The target is a signal transducing protein from Bacillota.

Target sequence: MWTVVYIAQSRQEMEKIEKALCEQGVLVKIKKIGKNNDDNGLYEILVPKSEVDDAYIILTSITF

Starting nanobody (VHH), numbered sequentially along the chain: EVQLVESGGGLVQPGGSLRLSCAASGRSISTDLVAWYRQAPGKGRELVAGILLYGFTYYADSVKGRFTISRDNAKNTLYLQMNSLRPEDTAVYYCAADDSGDGSRSVTDPDRYDYWGQGTLVTVSS

Here is the predicted structure of the unmutated complex.
């Protein structure tokens, strides 16, 4: 089961988070909210439920 | 059972502030996806702001910088601080919670949320 752990508000923010999670071996799924190709939409960052606690640790260590 | 009860709505002039509260009972909301939605006359419900499991917040573009969502886990209560109110913020405001954690529906899809309050009316009138 996939669980949303963060909402990125730009493509740049989404890509930074995806990279950080993937580098630590966390499986990541990205869902853009809306149907347009606008880089300024919302992006859901999802991880498997079993990885939520690990994802949280990584997310709190990221410099924004 | 599980209840969400909003309060704090009212009539306010443009530029004013209001603080909405959503008291939850029957379950702890500290582990839920929780959000504020609003519905203006003749429109569908739209996301205003939300809090994810570990406390990360997100906002609709139309309210970012003016509204602040927060949660008091000890009181099991969700808040929305609304500053710099505008006539277009006039709506019935609802709190909502999803306890499943299932990401198959978007956080912006009202059908994702299993629990809803009755709503509290905010009127911003010049």
């Amino acid at each position: 089961m996939w669980t949303v752990v963060y909402i990125a508000q730009s493509r740049q923010e989404m890509e930074k988070i995806e990279k950080a999670l993937c580098e630590q071996g966390v499986l990541v799924k990205i869902k853009k909210i809306g149907k347009n190709n606008d880089d300024n939409g919302l992006y859901e960052i999802l991880v498997p439920k079993s990885e939520v606690d690990d994802a949280y640790i990584i997310l709190t260590s990221i410099t924004f | 059972e599980v209840q969400l009860v909003e309060s704090g709505g009212g009539l306010v002039q443009p530029g004013g502030s209001l603080r909405l509260s959503c008291a939850a009972s029957g379950r702890s909301i500290s582990t839920d996806l929780v959000a504020w939605y609003r519905q203006a006359p003749g429109k569908g419900r739209e996301l205003v702001a939300g809090i994810l499991l570990y406390g990360f917040t997100y906002y609709a573009d139309s309210v970012k910088g003016r509204f602040t969502i927060s949660r008091d886990n000890a009181k099991n209560t969700l808040y929305l601080q609304m500053n710099s109110l505008r006539p277009e913020d006039t709506a019935v405001y609802y709190c909502a919670a999803d306890d499943s954690g299932d990401g198959s529906r978007s956080v912006t899809d009202p059908d994702r949320y299993d629990y809803w309050g009755q709503g509290t009316l905010v009127t911003v009138s010049s």

All structures and effects on binding described here are computed predictions, not measurements.

## Design 1: L33D and Y59K

Together, the nanobody substitutions L33D in CDR1 and Y59K in CDR2 are predicted to stabilize the complex. Y59 only grazes target Q9, whereas K59 hydrogen-bonds to it through the backbone. Position 33 has no persistent target contact in either form. Elsewhere, binder K64 loses its hydrogen bond to target Q9, and binder V107 stops packing against target E44. Neither substitution can be credited alone, and both enter the working design.

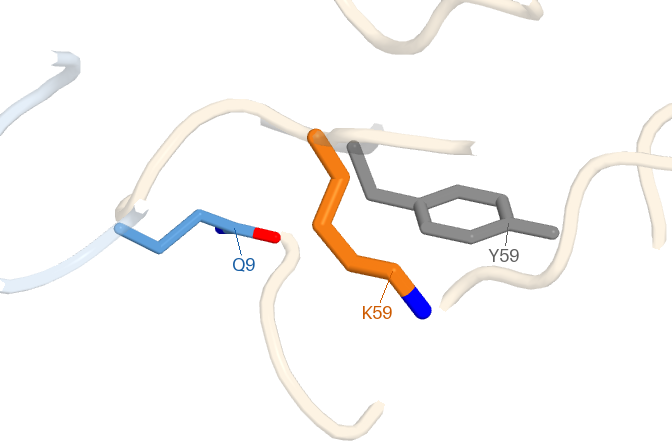
Y59K beside target Q9, with the old side chain in gray, the new one in orange and the target in blue. Each close-up shows one of several predicted models, with close polar atoms joined by dashes; the discussion ignores those that don't recur across predictions.

## Design 2: S106Y

Predicted affinity rises with S106Y in CDR3. Serine offers a hydrogen bond to target E44, while tyrosine lies against target K31, I33 and E44. Even charged side chains have hydrocarbon stems on which a ring can rest, and this broader contact probably outweighs the lost bond. Y106 is kept.

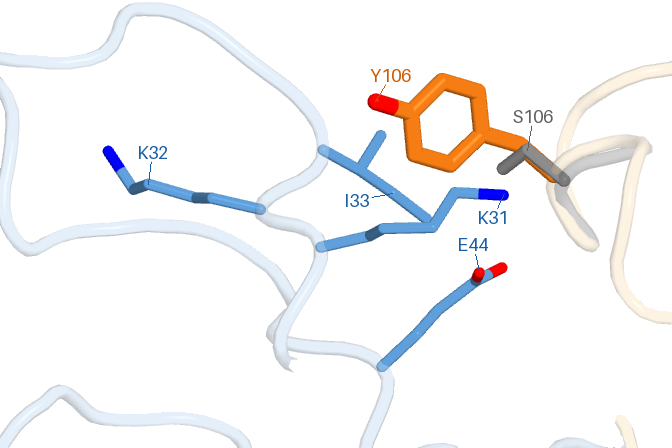
S106Y with target K31, K32, I33 and E44.

## Design 3: R112L

With R112L in CDR3, the nanobody is predicted to bind far worse. Arginine makes only glancing contact with target V4, yet the variant cannot be placed reliably on the target. So slight a contact does not explain the loss, and R112 stays.

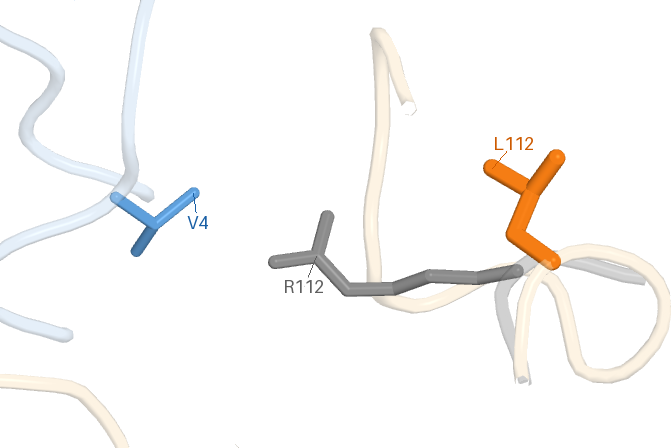
R112L laid onto the working design's pose, near target V4.

## Design 4: L52I and S104E

Pairing L52I in CDR2 with S104E in CDR3 makes predicted affinity fall sharply. L52 lies along the target strand from V4 to I7, while isoleucine keeps V4, V5 and Y6 but loses I7. Position 104 skims target K31 either way. Binder G101 also loses its backbone hydrogen bond to target T3, although binder K64 gains contact with target Q9. Isoleucine branches closer to the backbone and may fit the strand less well, but its effect is not separated from that of S104E. Both are dropped.

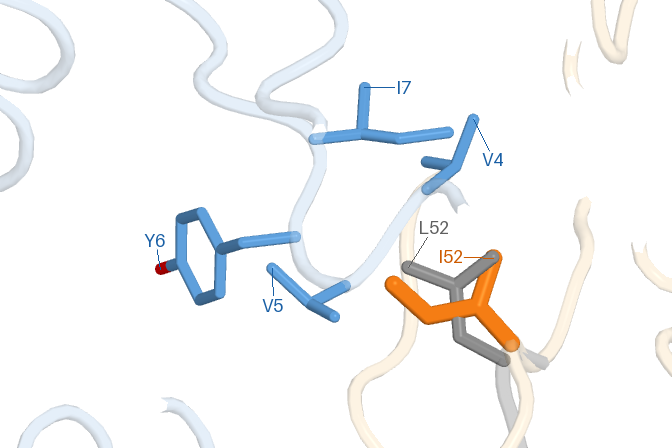
L52I with target V4, V5, Y6 and I7.

## Design 5: G103S and T108M

The CDR3 pair G103S and T108M ranks far worse. In the working design, G103 forms a backbone-to-backbone hydrogen bond with target W2 and also bonds through its backbone to target K31, while T108 rests on target I33. The variant has no dependable binding geometry and is set aside. Either larger side chain could crowd the interface.

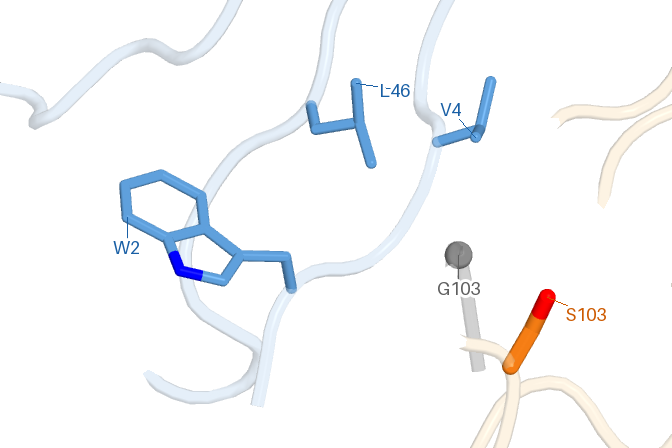
G103S with target W2, V4 and L46.

## Design 6: L52Y

L52Y is predicted to destabilize the complex severely. Leucine's fit along target V4 to I7 gives way to an uncertain placement of the nanobody. A long, rigid ring may be too much for the space against this strand, and leucine remains.

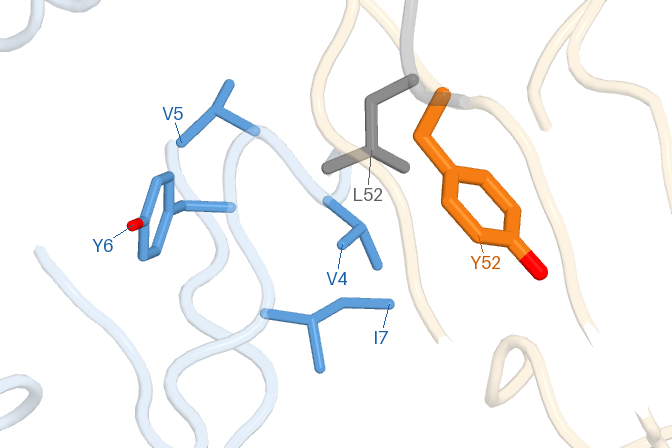
L52Y beside target V4, V5, Y6 and I7.

## Design 7: R105Q

Predicted affinity falls steeply with R105Q in CDR3. Arginine and glutamine both just brush target K31, so the contacts do not account for the difference. Arginine's charge or its influence on loop shape might matter, and it is retained.

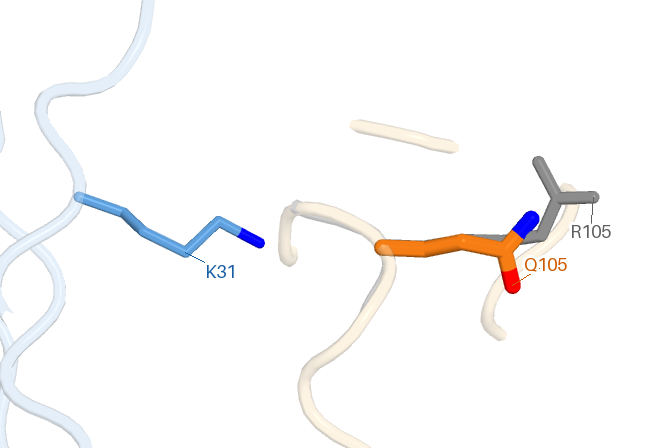
R105Q near target K31.

## Design 8: G103I

The G103I variant is predicted to bind much worse. Glycine brings its backbone up to target W2 and K31, but with isoleucine no reliable complex emerges. A bulky, branched side chain plausibly blocks that close approach or restricts the loop's conformation. G103 stays.

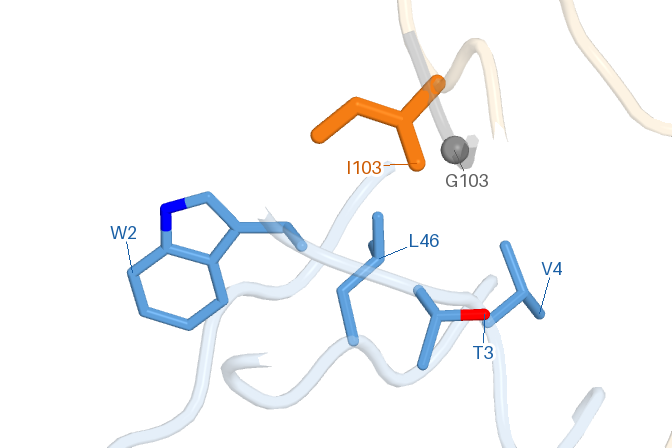
G103I with target W2, T3, V4 and L46.

## Design 9: L52W

L52W ranks far worse and is not adopted. Where leucine sits against target V4 to I7, tryptophan leaves the binding arrangement unresolved. Taken with L52Y, this suggests that the site suits a compact aliphatic group better than a large aromatic one.

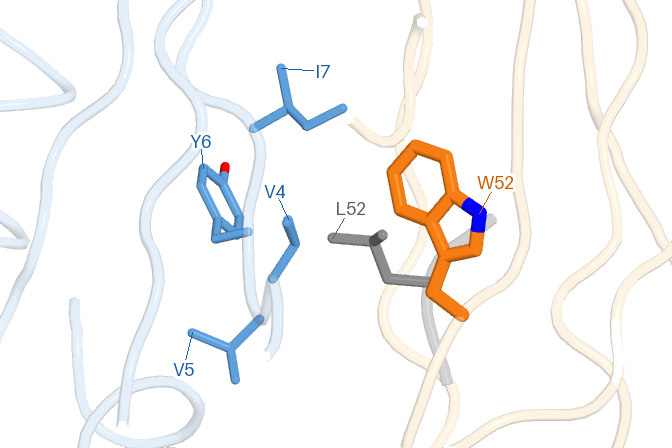
L52W beside target V4, V5, Y6 and I7.

## Design 10: Y58D

In CDR2, Y58D is predicted to destabilize the complex greatly. The tyrosine leans on target I7, whereas the aspartate variant finds no convincing position on the target. A short, charged side chain is probably a poor cover for this nonpolar residue, and Y58 is kept.

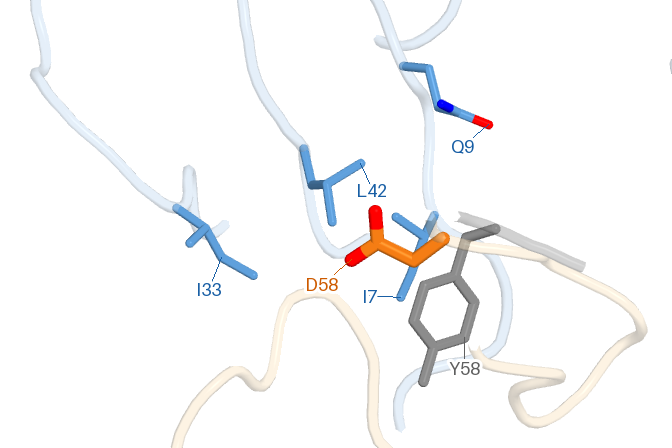
Y58D laid onto the working design's pose, with target I7, Q9, I33 and L42.

## Design 11: F56G

F56G in CDR2 brings a large fall in predicted affinity. Binder F56 nestles against target Y6 on a strand and target Y56 and L59 on a helix. With glycine, the docking becomes uncertain. Removing the ring likely leaves this hydrophobic patch uncovered and may also loosen the loop. Phenylalanine remains.

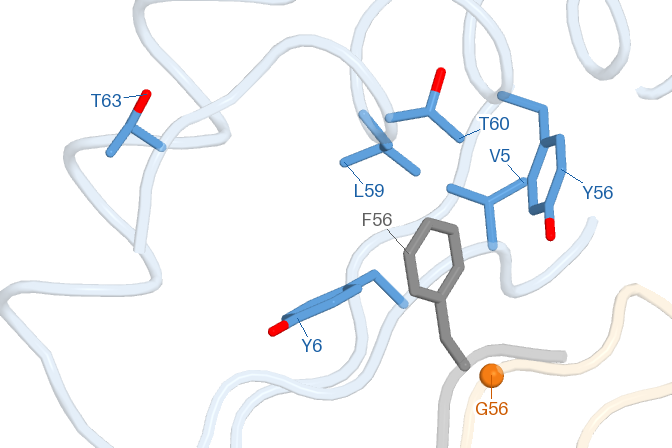
F56G with target V5, Y6, Y56, L59, T60 and T63.

## Design 12: R105V

The nanobody carrying R105V ranks much worse. Arginine lightly touches target K31, and valine is similarly peripheral to target K31 and E44, which leaves the loss unexplained. Both polar and nonpolar neutral replacements fare poorly, hinting that charge or length matters here. The working design is unchanged.

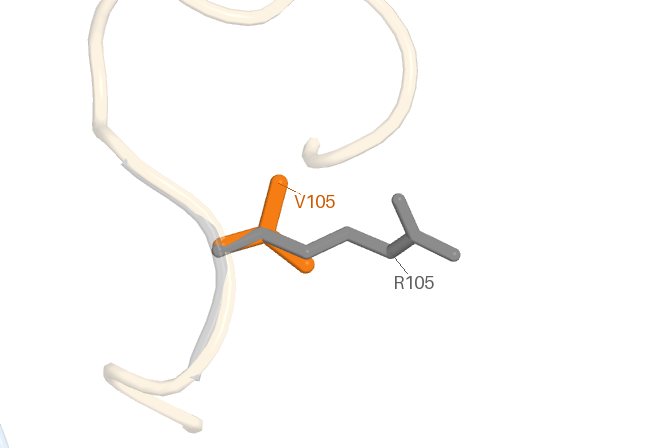
R105V, with no target residue close enough to be drawn.

## Design 13: R105V and R112D

Combining R105V with R112D is predicted to destabilize the complex strongly. The arginines make only marginal contact, with target K31 and V4 respectively, yet the variant has no trustworthy placement. Because R105V alone is already very costly, the result says little about D112 itself. Both arginines stay.

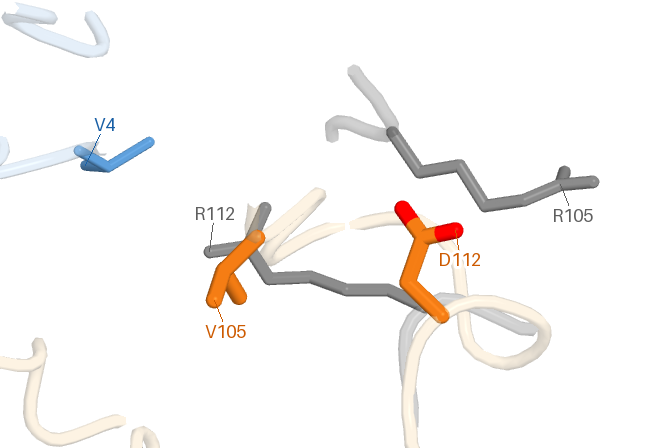
R105V and R112D laid onto the working design's pose, with target V4.

## Design 14: Y54T

With Y54T in CDR2, the nanobody is predicted to bind better. Tyrosine contacts target V52 and Y56 on the helix and hydrogen-bonds to target D53. Threonine instead sits against target V5 and hydrogen-bonds to its backbone, while binder L53 gains contact with target T3. The shorter side chain may let CDR2 settle against the strand, with a hydroxyl well placed to meet the target backbone. T54 joins the working design.

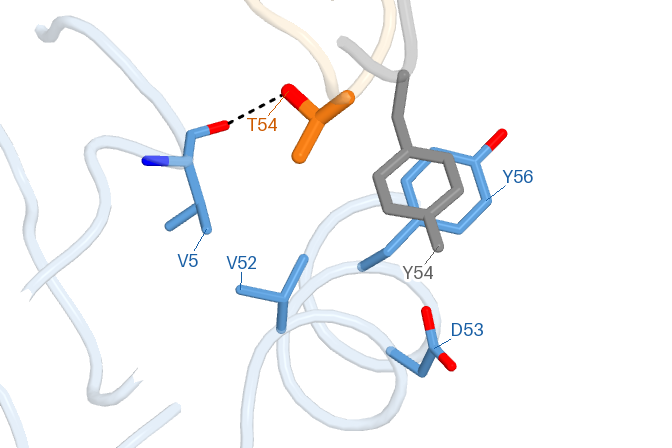
Y54T with target V5, V52, D53 and Y56.

## Design 15: G103S and Y106S

Predicted affinity falls markedly when G103S is combined with the reversion Y106S. S103 still hydrogen-bonds to target K31 and to the backbone of target W2, but the W2 bond no longer joins backbone to backbone. Y106 covers target K31, I33 and E44 and by now also bonds to the backbone of target K32, whereas serine retains only the I33 contact. Binder G101 loses its bond to target T3 as well. Reduced packing and disturbed backbone pairing could both contribute, and neither substitution is kept.

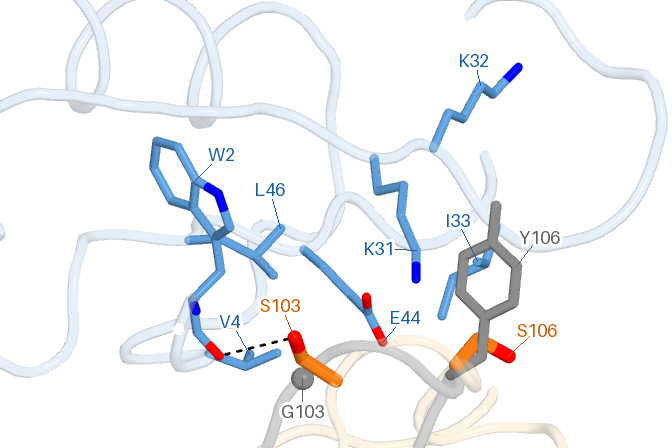
G103S and Y106S with target W2, V4, K31, K32, I33, E44 and L46.

## Design 16: L53R and Y58F

The CDR2 pair L53R and Y58F ranks worse. Arginine largely gives up leucine's contact with target T3, while phenylalanine preserves the packing against target I7 and binder Y106 gains packing against target K32. The looser contact at T3 is a plausible cause, though the missing hydroxyl at binder position 58 cannot be excluded. Both are left out.

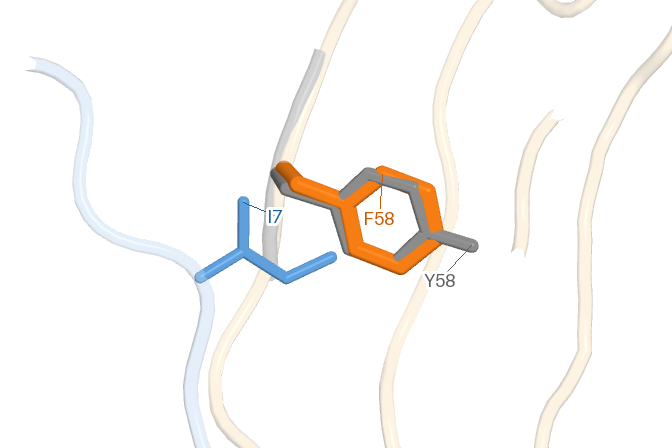
Y58F beside target I7.

## Design 17: F56D

F56D is predicted to bind far worse and is discarded. The ring's contacts with target Y6, Y56 and L59 give way to a poorly defined complex. As with glycine, the likely problem is the loss of hydrophobic bulk, perhaps compounded here by the cost of burying a charge.

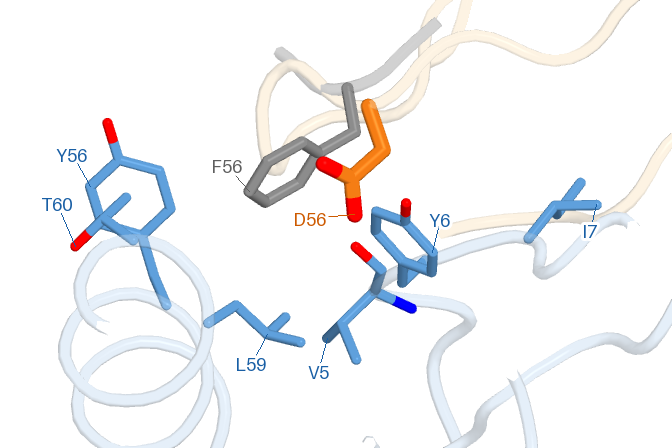
F56D laid onto the working design's pose, with target V5, Y6, I7, Y56, L59 and T60.

## The final design and the target's preferences

The best overall is design 14, which carries L33D, Y54T, Y59K and S106Y. It ranks far better than the starting nanobody, and its interface is predicted with confidence.

Final sequence: EVQLVESGGGLVQPGGSLRLSCAASGRSISTDDVAWYRQAPGKGRELVAGILLTGFTYKADSVKGRFTISRDNAKNTLYLQMNSLRPEDTAVYYCAADDSGDGSRYVTDPDRYDYWGQGTLVTVSS

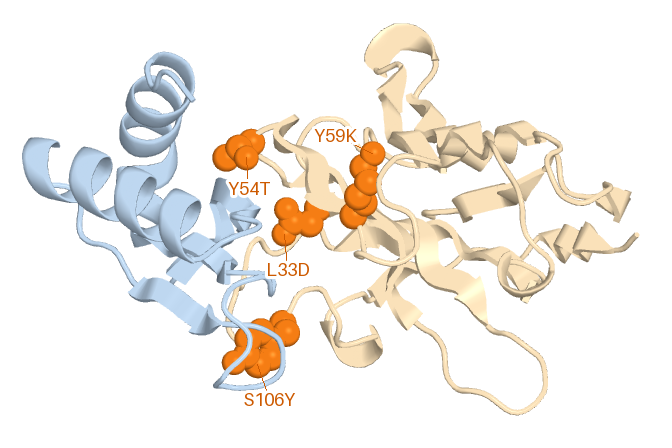
The whole final complex, with the target in pale blue, the binder in pale orange and side chains that differ from the start as orange spheres.

The predictions favor a CDR2 that fits closely along the target strand from T3 to I7. On the binder, this means leucine at 52, probably leucine at 53, and a small hydrogen-bonding threonine at 54. Aromatic rings are favored at 56, for the hydrophobic patch between strand and helix, and at 58, against target I7.

In CDR3, they favor glycine at 103, whose backbone joins that of G101 in bonding to the target's N-terminal segment. Tyrosine suits position 106, across target K31, I33 and E44, with V107 and T108 resting on target I7 and I33. Binder R105 and R112 are best retained despite their slight contacts.

The predictions argue against large rings at binder position 52, added bulk at 103, glycine or aspartate at 56, and aspartate at 58.